The target is a DUF5405 domain-containing protein from Anaerotignum sp. MB30-C6; DUF stands for "domain of unknown function". The chain shown may be one domain of a larger protein. The binder is a nanobody, a single antibody domain that reaches its target mainly through three loops, CDR1 to CDR3.

Target sequence: MIKLIRDYCIDGQAYDYALKLDTKKDDKDGKRVYSVIGYYGTVDGCIQGLYKVLCRKLVAEEVLTLKEAEKRFQDIANELKVVMPDCFK

Starting nanobody sequence: QVQLVESGGGLVQAGGSLRLSCAASGSISKDSIGGWYRQAPGKQRELVATIDYYGDPNYADSVKGRFTISRDNAKNTVYLQMNSLKPEDTAVYYCRHHDQYGDEEYDYWGQGTQVTVSS

Here is the predicted structure of the unmutated complex.
Amino acid sequence: MIKLIRDYCIDGQAYDYALKLDTKKDDKDGKRVYSVIGYYGTVDGCIQGLYKVLCRKLVAEEVLTLKEAEKRFQDIANELKVVMPDCFK
Amino acid sequence: QVQLVESGGGLVQAGGSLRLSCAASGSISKDSIGGWYRQAPGKQRELVATIDYYGDPNYADSVKGRFTISRDNAKNTVYLQMNSLKPEDTAVYYCRHHDQYGDEEYDYWGQGTQVTVSS
Repeated sequence: MIKLIRDYCIDGQAYDYALKLDTKKDDKDGKRVYSVIGYYGTVDGCIQGLYKVLCRKLVAEEVLTLKEAEKRFQDIANELKVVMPDCFK
Repeated sequence: QVQLVESGGGLVQAGGSLRLSCAASGSISKDSIGGWYRQAPGKQRELVATIDYYGDPNYADSVKGRFTISRDNAKNTVYLQMNSLKPEDTAVYYCRHHDQYGDEEYDYWGQGTQVTVSS
């Protein structure tokens, strides 16, 4: 399991990688509960998927000018160490 | 319990098209992730495409621009439109649904459908 920012993680699977969010809850057996966000063929796919998720969440939760949104998207890209993809466009 | 029924496989010439369907019996939540995977003889099963409940897709690099995943939530059905097929696309294609209800996870797989692309 690779821990990412903001309680997200990448969990290795039999055929792929799962992007997950730590819910901070335990189930009845004391195991940590994760929400699956998506399945990807590569670790890079998970990271690019997370970038899209964080950008959508930002726009859904805040009112931003276009200039402010572009800055915030770049900040997320820097935090994930990725190039800003075309999701802004 | 959910059962997945795949259809639409078959034999096609290179450059041709096929449309796969995966109908789920039973309830699918808005946290579900649908997908298509494939396995060629002697190779590992690999992710082809996935789609979340809201229609946001993800593709393997080898199929980008040729394959399109979609879903119809009213029919609990996930589709894979395969265009510009190549002999390298020959495989058994498996439908997948991963679903979550509260703290419980459910992972469903179809039995597979053969796609054969002749040169």

Both chains are numbered sequentially from their first residue, so the nanobody numbers do not follow an antibody scheme.

The site centres on a target strand running from Tyr34 to Tyr40. It is flanked by a loop with Tyr15 and Asp16, and by a helix carrying the positively charged Lys52 and Arg56. In the starting design, the binder's Ile33, Leu47, Thr50 and His98 lie against the strand, its Asp56 pairs with the target's Arg56, and its Arg96 pairs with the target's Asp16. The structures and the outcomes below all come from computation; none is a laboratory measurement.

Step 1: CDR3 position 100

What does a shorter side chain do here? The mutation is glutamine 100 to asparagine. In the starting design, Gln100 hydrogen-bonds to the backbone of the target's Val36.

The predicted binding is essentially unchanged, so the starting design remains the current lead. Asn100 keeps that hydrogen bond and also rests against Ser35 and Val36, while the binder's Tyr53 and Tyr54 now touch Ile37. Probably the swap matters little because both side chains end in the same amide group.

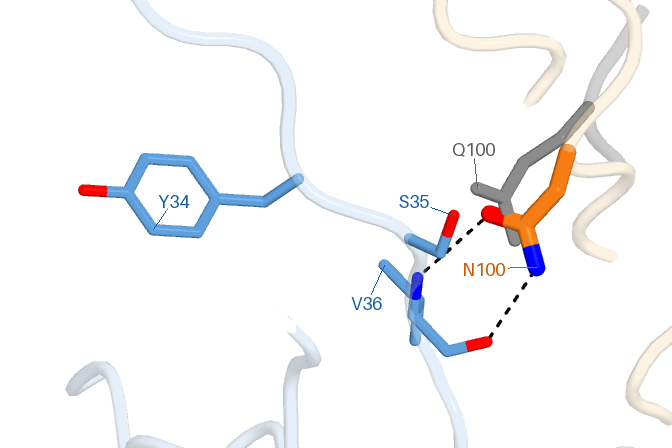
Close-up of glutamine 100 to asparagine, with the old side chain in gray, the new one in orange and the target's Tyr34, Ser35 and Val36 in blue. Throughout, dashed lines are the polar contacts of just the one model drawn; the text follows the consensus of the predictions, so the two can differ.

Step 2: positions 50 and 105

Can CDR2 accept a proline while CDR3 loses some length? Two mutations come together: threonine 50 to proline and glutamate 105 to aspartate. Thr50 packs against the target's Tyr39 and hydrogen-bonds to its backbone; Glu105 makes only slight contact with Tyr34 and Val36.

The pair is inferior by the score, and the lead stays as it is. Pro50 still packs on Tyr39 but the hydrogen bond is gone, and Asp105 has no lasting contact. Proline has no hydroxyl to replace threonine's, which may explain part of the loss, though the two mutations are not tested apart.

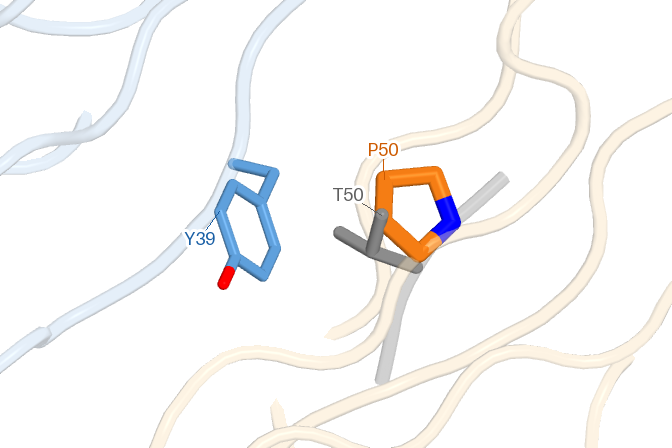
Close-up of threonine 50 to proline beside the target's Tyr39.

Step 3: positions 52 and 53

What if two CDR2 residues with no steady contact are both replaced? The mutations are aspartate 52 to asparagine and tyrosine 53 to isoleucine.

This double mutant is predicted to bind more tightly, and both changes carry forward in the new current lead. Asn52 hydrogen-bonds to the target's Tyr40. Ile53 packs on Ile37 and forms a backbone-to-backbone hydrogen bond with it. Greasy isoleucine plausibly suits greasy Ile37, but how much each mutation contributes is unknown.

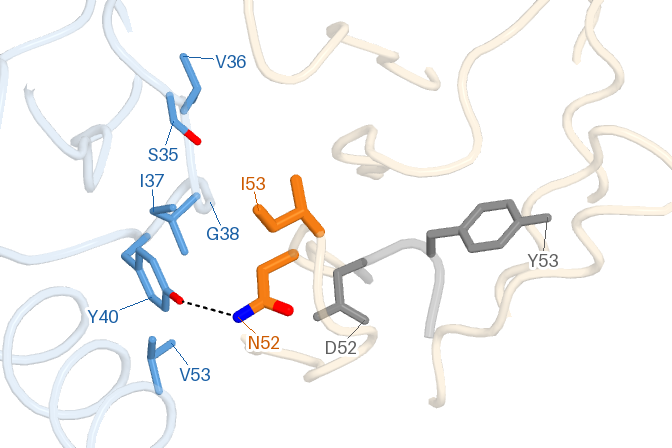
Close-up of aspartate 52 to asparagine and tyrosine 53 to isoleucine, with the target's Ser35, Val36, Ile37, Gly38, Tyr40 and Val53.

Step 4: CDR3 position 101

Does the hydroxyl of Tyr101 matter? The mutation is tyrosine 101 to phenylalanine, which removes only that group. In the current lead, Tyr101 packs on the target's Ser35.

There is no real difference in the prediction, and the lead is kept. Phe101 still covers Ser35 and also reaches Thr23. The hydroxyl has no hydrogen bond to the target in the model, so losing it would be expected to cost little.

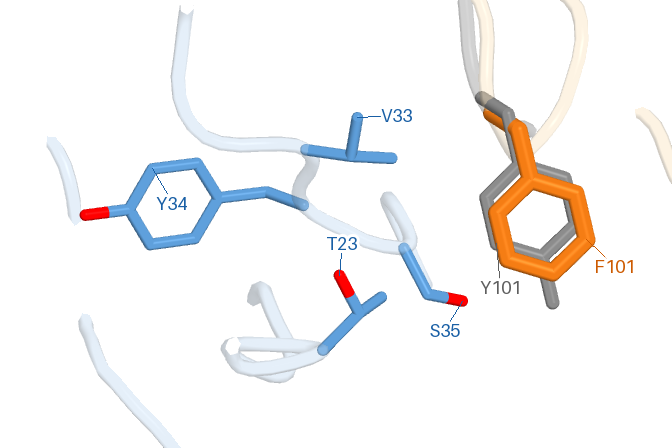
Close-up of tyrosine 101 to phenylalanine, with the target's Thr23, Val33, Tyr34 and Ser35.

Step 5: CDR2 position 58

Is there use for a large aromatic ring at the end of CDR2? The mutation is asparagine 58 to tyrosine. Asn58 packs on the target's Tyr40 in the current lead.

The modelled interaction gets stronger, and Tyr58 joins the lead. It keeps the packing on Tyr40, extends over Gly41 and hydrogen-bonds to the Gly41 backbone. The likely reason is size: tyrosine offers a broader surface than asparagine and still has a polar group.

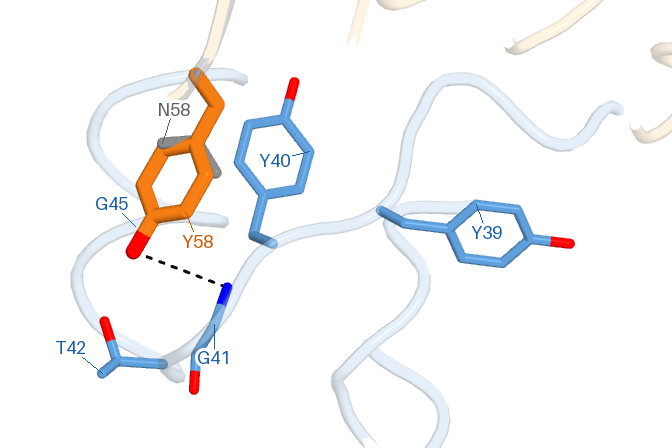
Close-up of asparagine 58 to tyrosine, with the target's Tyr39, Tyr40, Gly41, Thr42 and Gly45.

Step 6: CDR3 position 96

Can an aromatic residue stand in for a charged one? The mutation is arginine 96 to tryptophan. Arg96 forms a salt bridge with the target's Asp16 and packs on Tyr39.

By the score, the two designs are about level, so Arg96 stays in the lead. Trp96 holds on to Tyr39 but gives up the salt bridge, and contacts from the binder's Tyr37, Leu47 and Thr50 thin out. Meanwhile His98 gains a hydrogen bond to Tyr39, and Gln100 gains contacts with Val36. These gains may offset the lost charge pairing.

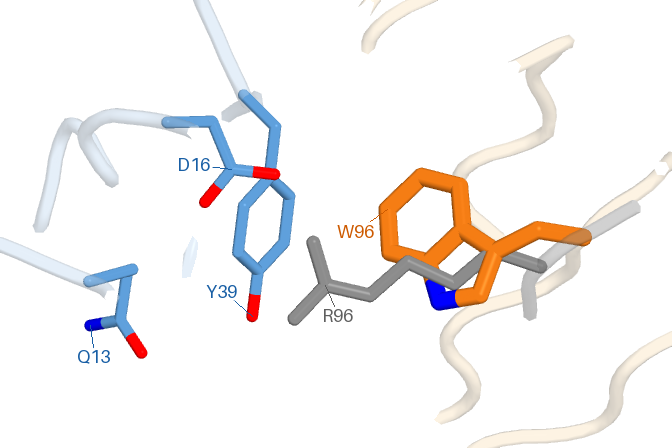
Close-up of arginine 96 to tryptophan, with the target's Gln13, Asp16 and Tyr39.

Step 7: CDR2 position 54

How does a positive charge fare near the target's helix? The mutation is tyrosine 54 to lysine. Tyr54 packs on the target's Ile37 and Val53.

The mutant is predicted to bind far more weakly, and the lead does not change. Lys54 only grazes Val53 and Arg56, and in CDR3 both the Gln100 hydrogen bond to Ser35 and the Tyr101 packing there disappear. A plausible cause is repulsion between lysine and the target's Arg56, since both are positively charged.

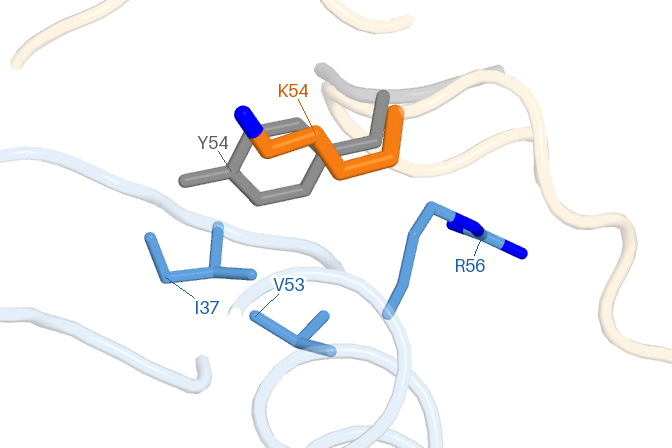
Close-up of tyrosine 54 to lysine, with the target's Ile37, Val53 and Arg56.

Step 8: positions 50 and 52

What follows when two polar CDR2 residues are trimmed together? The mutations are threonine 50 to valine and asparagine 52 to serine. Thr50 packs on Tyr39 and hydrogen-bonds to its backbone, while Asn52 hydrogen-bonds to Tyr40.

A large drop results: the pair is predicted to destabilize the complex strongly, and neither change is kept. Val50 still packs on Tyr39, and Ser52 has only faint contact with Ile37, Gly38 and Tyr40. Both original hydrogen bonds are missing, which probably hurts, although the step cannot say which matters more.

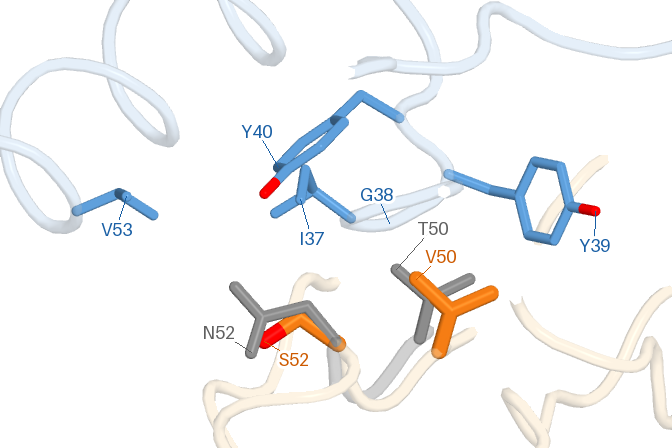
Close-up of asparagine 52 to serine and threonine 50 to valine, with the target's Ile37, Gly38, Tyr39, Tyr40 and Val53.

Step 9: positions 56 and 58

Do the charge at 56 and the ring at 58 both have substitutes? The mutations are aspartate 56 to histidine and tyrosine 58 to leucine. Asp56 packs on the target's Lys52 and forms a salt bridge with Arg56; Tyr58 packs on Tyr40 and Gly41 and hydrogen-bonds to the Gly41 backbone.

The double mutant is far inferior by the score, and the lead stands. The model does not place either new side chain reliably, so there are no new contacts to interpret. Losing a negative charge beside two positive residues is one possible factor, but the mutations are not separated.

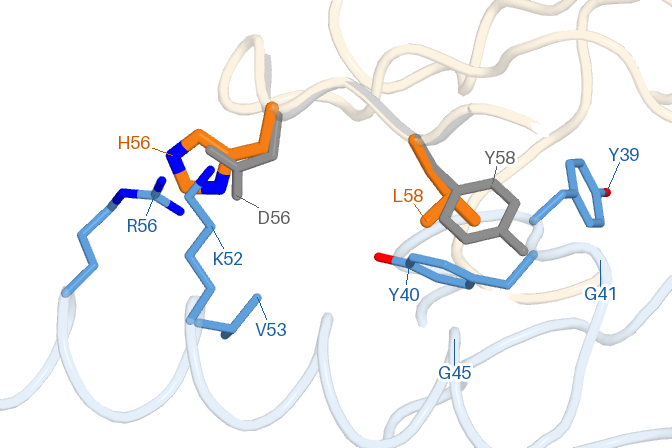
Close-up of tyrosine 58 to leucine and aspartate 56 to histidine, the variant laid onto the earlier design's pose, with the target's Tyr39, Tyr40, Gly41, Gly45, Lys52, Val53 and Arg56.

Step 10: CDR2 position 58 again

Would a small, charged side chain serve at 58? The mutation is tyrosine 58 to aspartate, replacing the residue that packs on Tyr40 and Gly41 and hydrogen-bonds to the Gly41 backbone.

The modelled interaction gets weaker, and Tyr58 stays. Asp58 still packs on Tyr40, but every contact with Gly41 is lost. Aspartate is probably too small to cover what tyrosine covers.

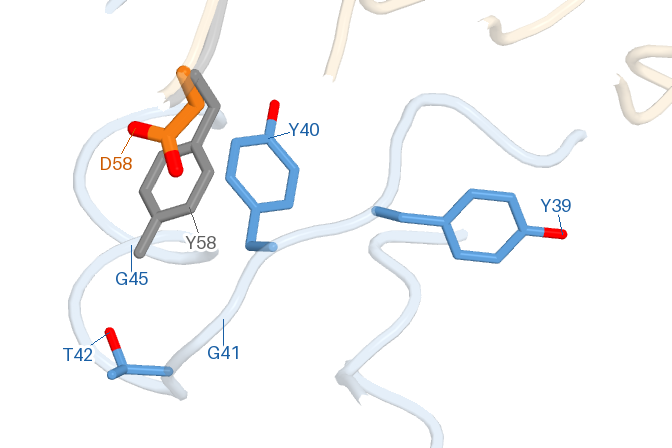
Close-up of tyrosine 58 to aspartate, with the target's Tyr39, Tyr40, Gly41, Thr42 and Gly45.

Step 11: CDR2 position 52

Is there room for a very large ring at 52? The mutation is asparagine 52 to tryptophan, in place of the side chain that hydrogen-bonds to the target's Tyr40.

Predicted binding falls sharply, and the lead keeps Asn52. Trp52 has no dependable position in the model, so the contacts do not explain the result. Its bulk is a reasonable suspect.

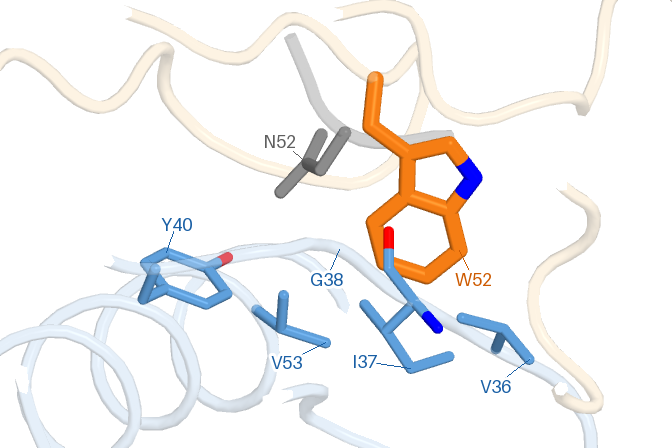
Close-up of asparagine 52 to tryptophan, the variant laid onto the earlier design's pose, with the target's Val36, Ile37, Gly38, Tyr40 and Val53.

Step 12: position 52, a smaller ring

Does a more compact aromatic fit better there? The mutation is asparagine 52 to phenylalanine, again replacing the hydrogen bond to Tyr40.

This mutant, too, is predicted to destabilize the complex by a wide margin, and the lead is unchanged. Phe52 just brushes Ile37. Nearby, Ile53 loses both its packing and its backbone hydrogen bond with Ile37, and Ile33 moves off Gly38, though His98 gains a hydrogen bond to Tyr39. Phenylalanine's side chain cannot form the hydrogen bond that asparagine makes, which likely contributes.

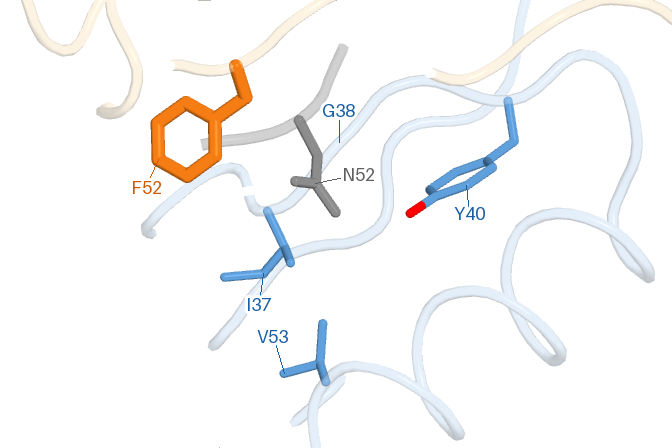
Close-up of asparagine 52 to phenylalanine, with the target's Ile37, Gly38, Tyr40 and Val53.

Step 13: positions 54 and 100

What if both CDR2 and CDR3 lose a contact residue? The mutations are tyrosine 54 to proline and glutamine 100 to methionine. Tyr54 packs on Ile37 and Val53. Gln100 packs on Ser35, hydrogen-bonds to it, and shares a backbone-to-backbone hydrogen bond with Val36.

The score barely separates this design from the lead, which is retained. Pro54 packs on Arg56, and Met100 has little more than a touch on Tyr34. Asn52 trades its Tyr40 hydrogen bond for one to the Tyr39 backbone, and packs on Gly38 and Tyr40. That rearrangement may compensate for the losses.

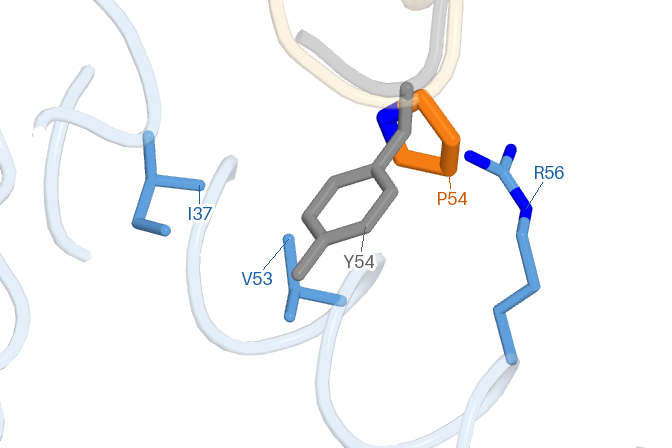
Close-up of tyrosine 54 to proline, with the target's Ile37, Val53 and Arg56.

Step 14: position 52, a long charged chain

Can a longer reach find new partners from 52? The mutation is asparagine 52 to arginine, once more replacing the hydrogen bond to Tyr40.

The result is much weaker predicted binding, and Asn52 remains. Arg52 does find partners, hydrogen-bonding to the backbone of Val36 and Ile37. However, Ile53 loses its backbone hydrogen bond with Ile37, and Ile33 and Thr50 each lose a packing contact. The long side chain probably disturbs its neighbours more than its own bonds repay.

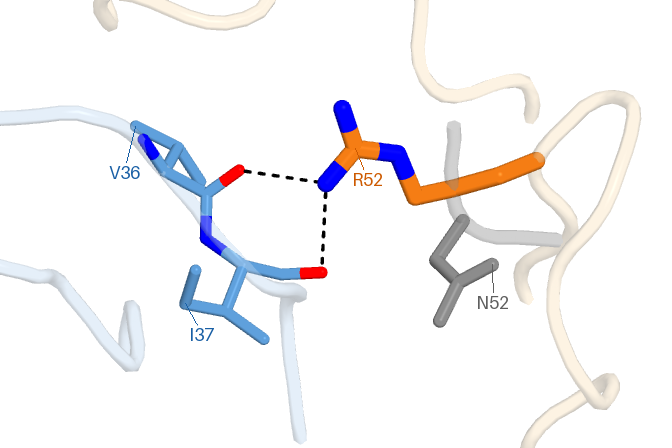
Close-up of asparagine 52 to arginine, the old binder laid onto the new pose, with the target's Val36 and Ile37.

Step 15: positions 98 and 106

What does a purely hydrophobic ring do in CDR3? The mutations are histidine 98 to phenylalanine and tyrosine 106 to arginine. His98 packs on the target's Val36 and Tyr39; Tyr106 has no steady contact.

The pair is superior by the score, and both mutations enter the new current lead. Phe98 packs on the same two residues, and Arg106 still has no steady contact. Gln100 now hydrogen-bonds to the backbone of Tyr34 and Val36, while contacts with Ser35 fall away. Phenylalanine is more hydrophobic than histidine, which may suit Val36 and Tyr39, but the contribution of Arg106 is not isolated.

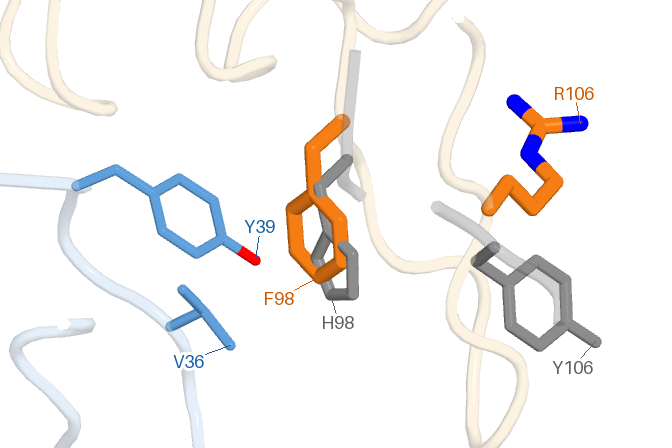
Close-up of histidine 98 to phenylalanine and tyrosine 106 to arginine, with the target's Val36 and Tyr39.

Step 16: positions 33 and 54

Can CDR1 take a larger residue while CDR2 gives up a ring? The mutations are isoleucine 33 to tryptophan and tyrosine 54 to leucine. Ile33 packs on Val36, Ile37, Gly38 and Tyr39; Tyr54 packs on Ile37 and Val53.

The complex is predicted to be much less stable, so the lead survives. Trp33 touches only Val36, and Leu54 packs on Val53 and Arg56. Leu47 and Thr50 lose their packing on Tyr39, and Asp56 loses its packing on Lys52. Tryptophan may be too bulky for a spot that isoleucine fills, but the two mutations are not tested apart.

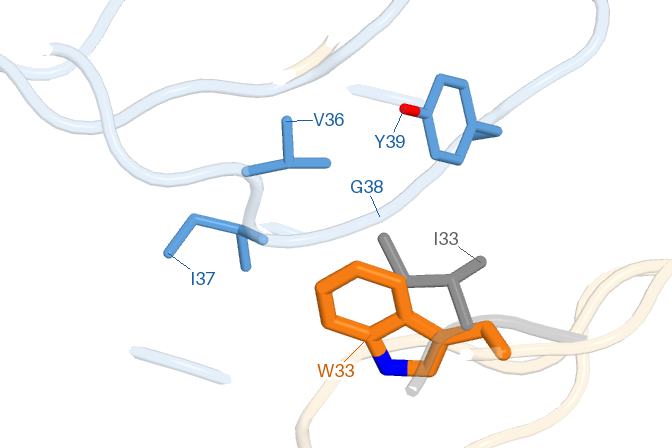
Close-up of isoleucine 33 to tryptophan, with the target's Val36, Ile37, Gly38 and Tyr39.

Where the steps lead

The best design overall is the lead from step 15. It carries asparagine 52, isoleucine 53, tyrosine 58, phenylalanine 98 and arginine 106, and is predicted to bind far more tightly than the starting design.

Final nanobody sequence: QVQLVESGGGLVQAGGSLRLSCAASGSISKDSIGGWYRQAPGKQRELVATINIYGDPYYADSVKGRFTISRDNAKNTVYLQMNSLKPEDTAVYYCRHFDQYGDEERDYWGQGTQVTVSS

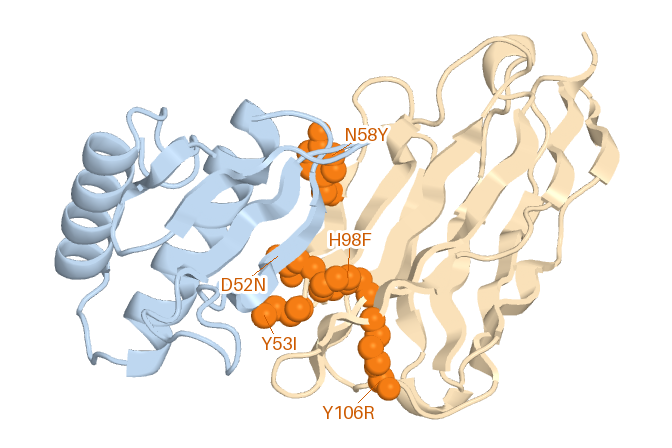
The whole final complex, with the target in pale blue, the binder in pale orange and the side chains that differ from the start as orange spheres.

What this target wants from a binder

The predictions favor a binder that lays a mostly hydrophobic surface along the strand from Tyr34 to Tyr40 and adds well-placed polar groups. Position 52 is the most demanding: asparagine is favored, while tryptophan, phenylalanine and arginine each cost a great deal alone, and serine does so alongside a change at 50. Position 58 favors tyrosine, whose size and polar group serve Tyr40 and Gly41; asparagine and aspartate both do less well.

Hydrophobic side chains look suitable at 33, 53 and 98, against Val36, Ile37 and Tyr39, though the evidence for each comes from paired mutations. Threonine 50 and aspartate 56 also look worth keeping, with the same caution. Aspartate suits the positive patch of Lys52 and Arg56, and lysine at 54, close to that patch, is best avoided. Proline at 54 is tolerated when paired with methionine at 100.

CDR3 is more forgiving at 96, 100 and 101, where the tested changes leave the prediction about level. Even the salt bridge from Arg96 to Asp16 appears replaceable. The framework contacts with Tyr15 and Asp16, from Tyr37, Arg45, Leu47 and Trp109, are never mutated here, so their importance remains open.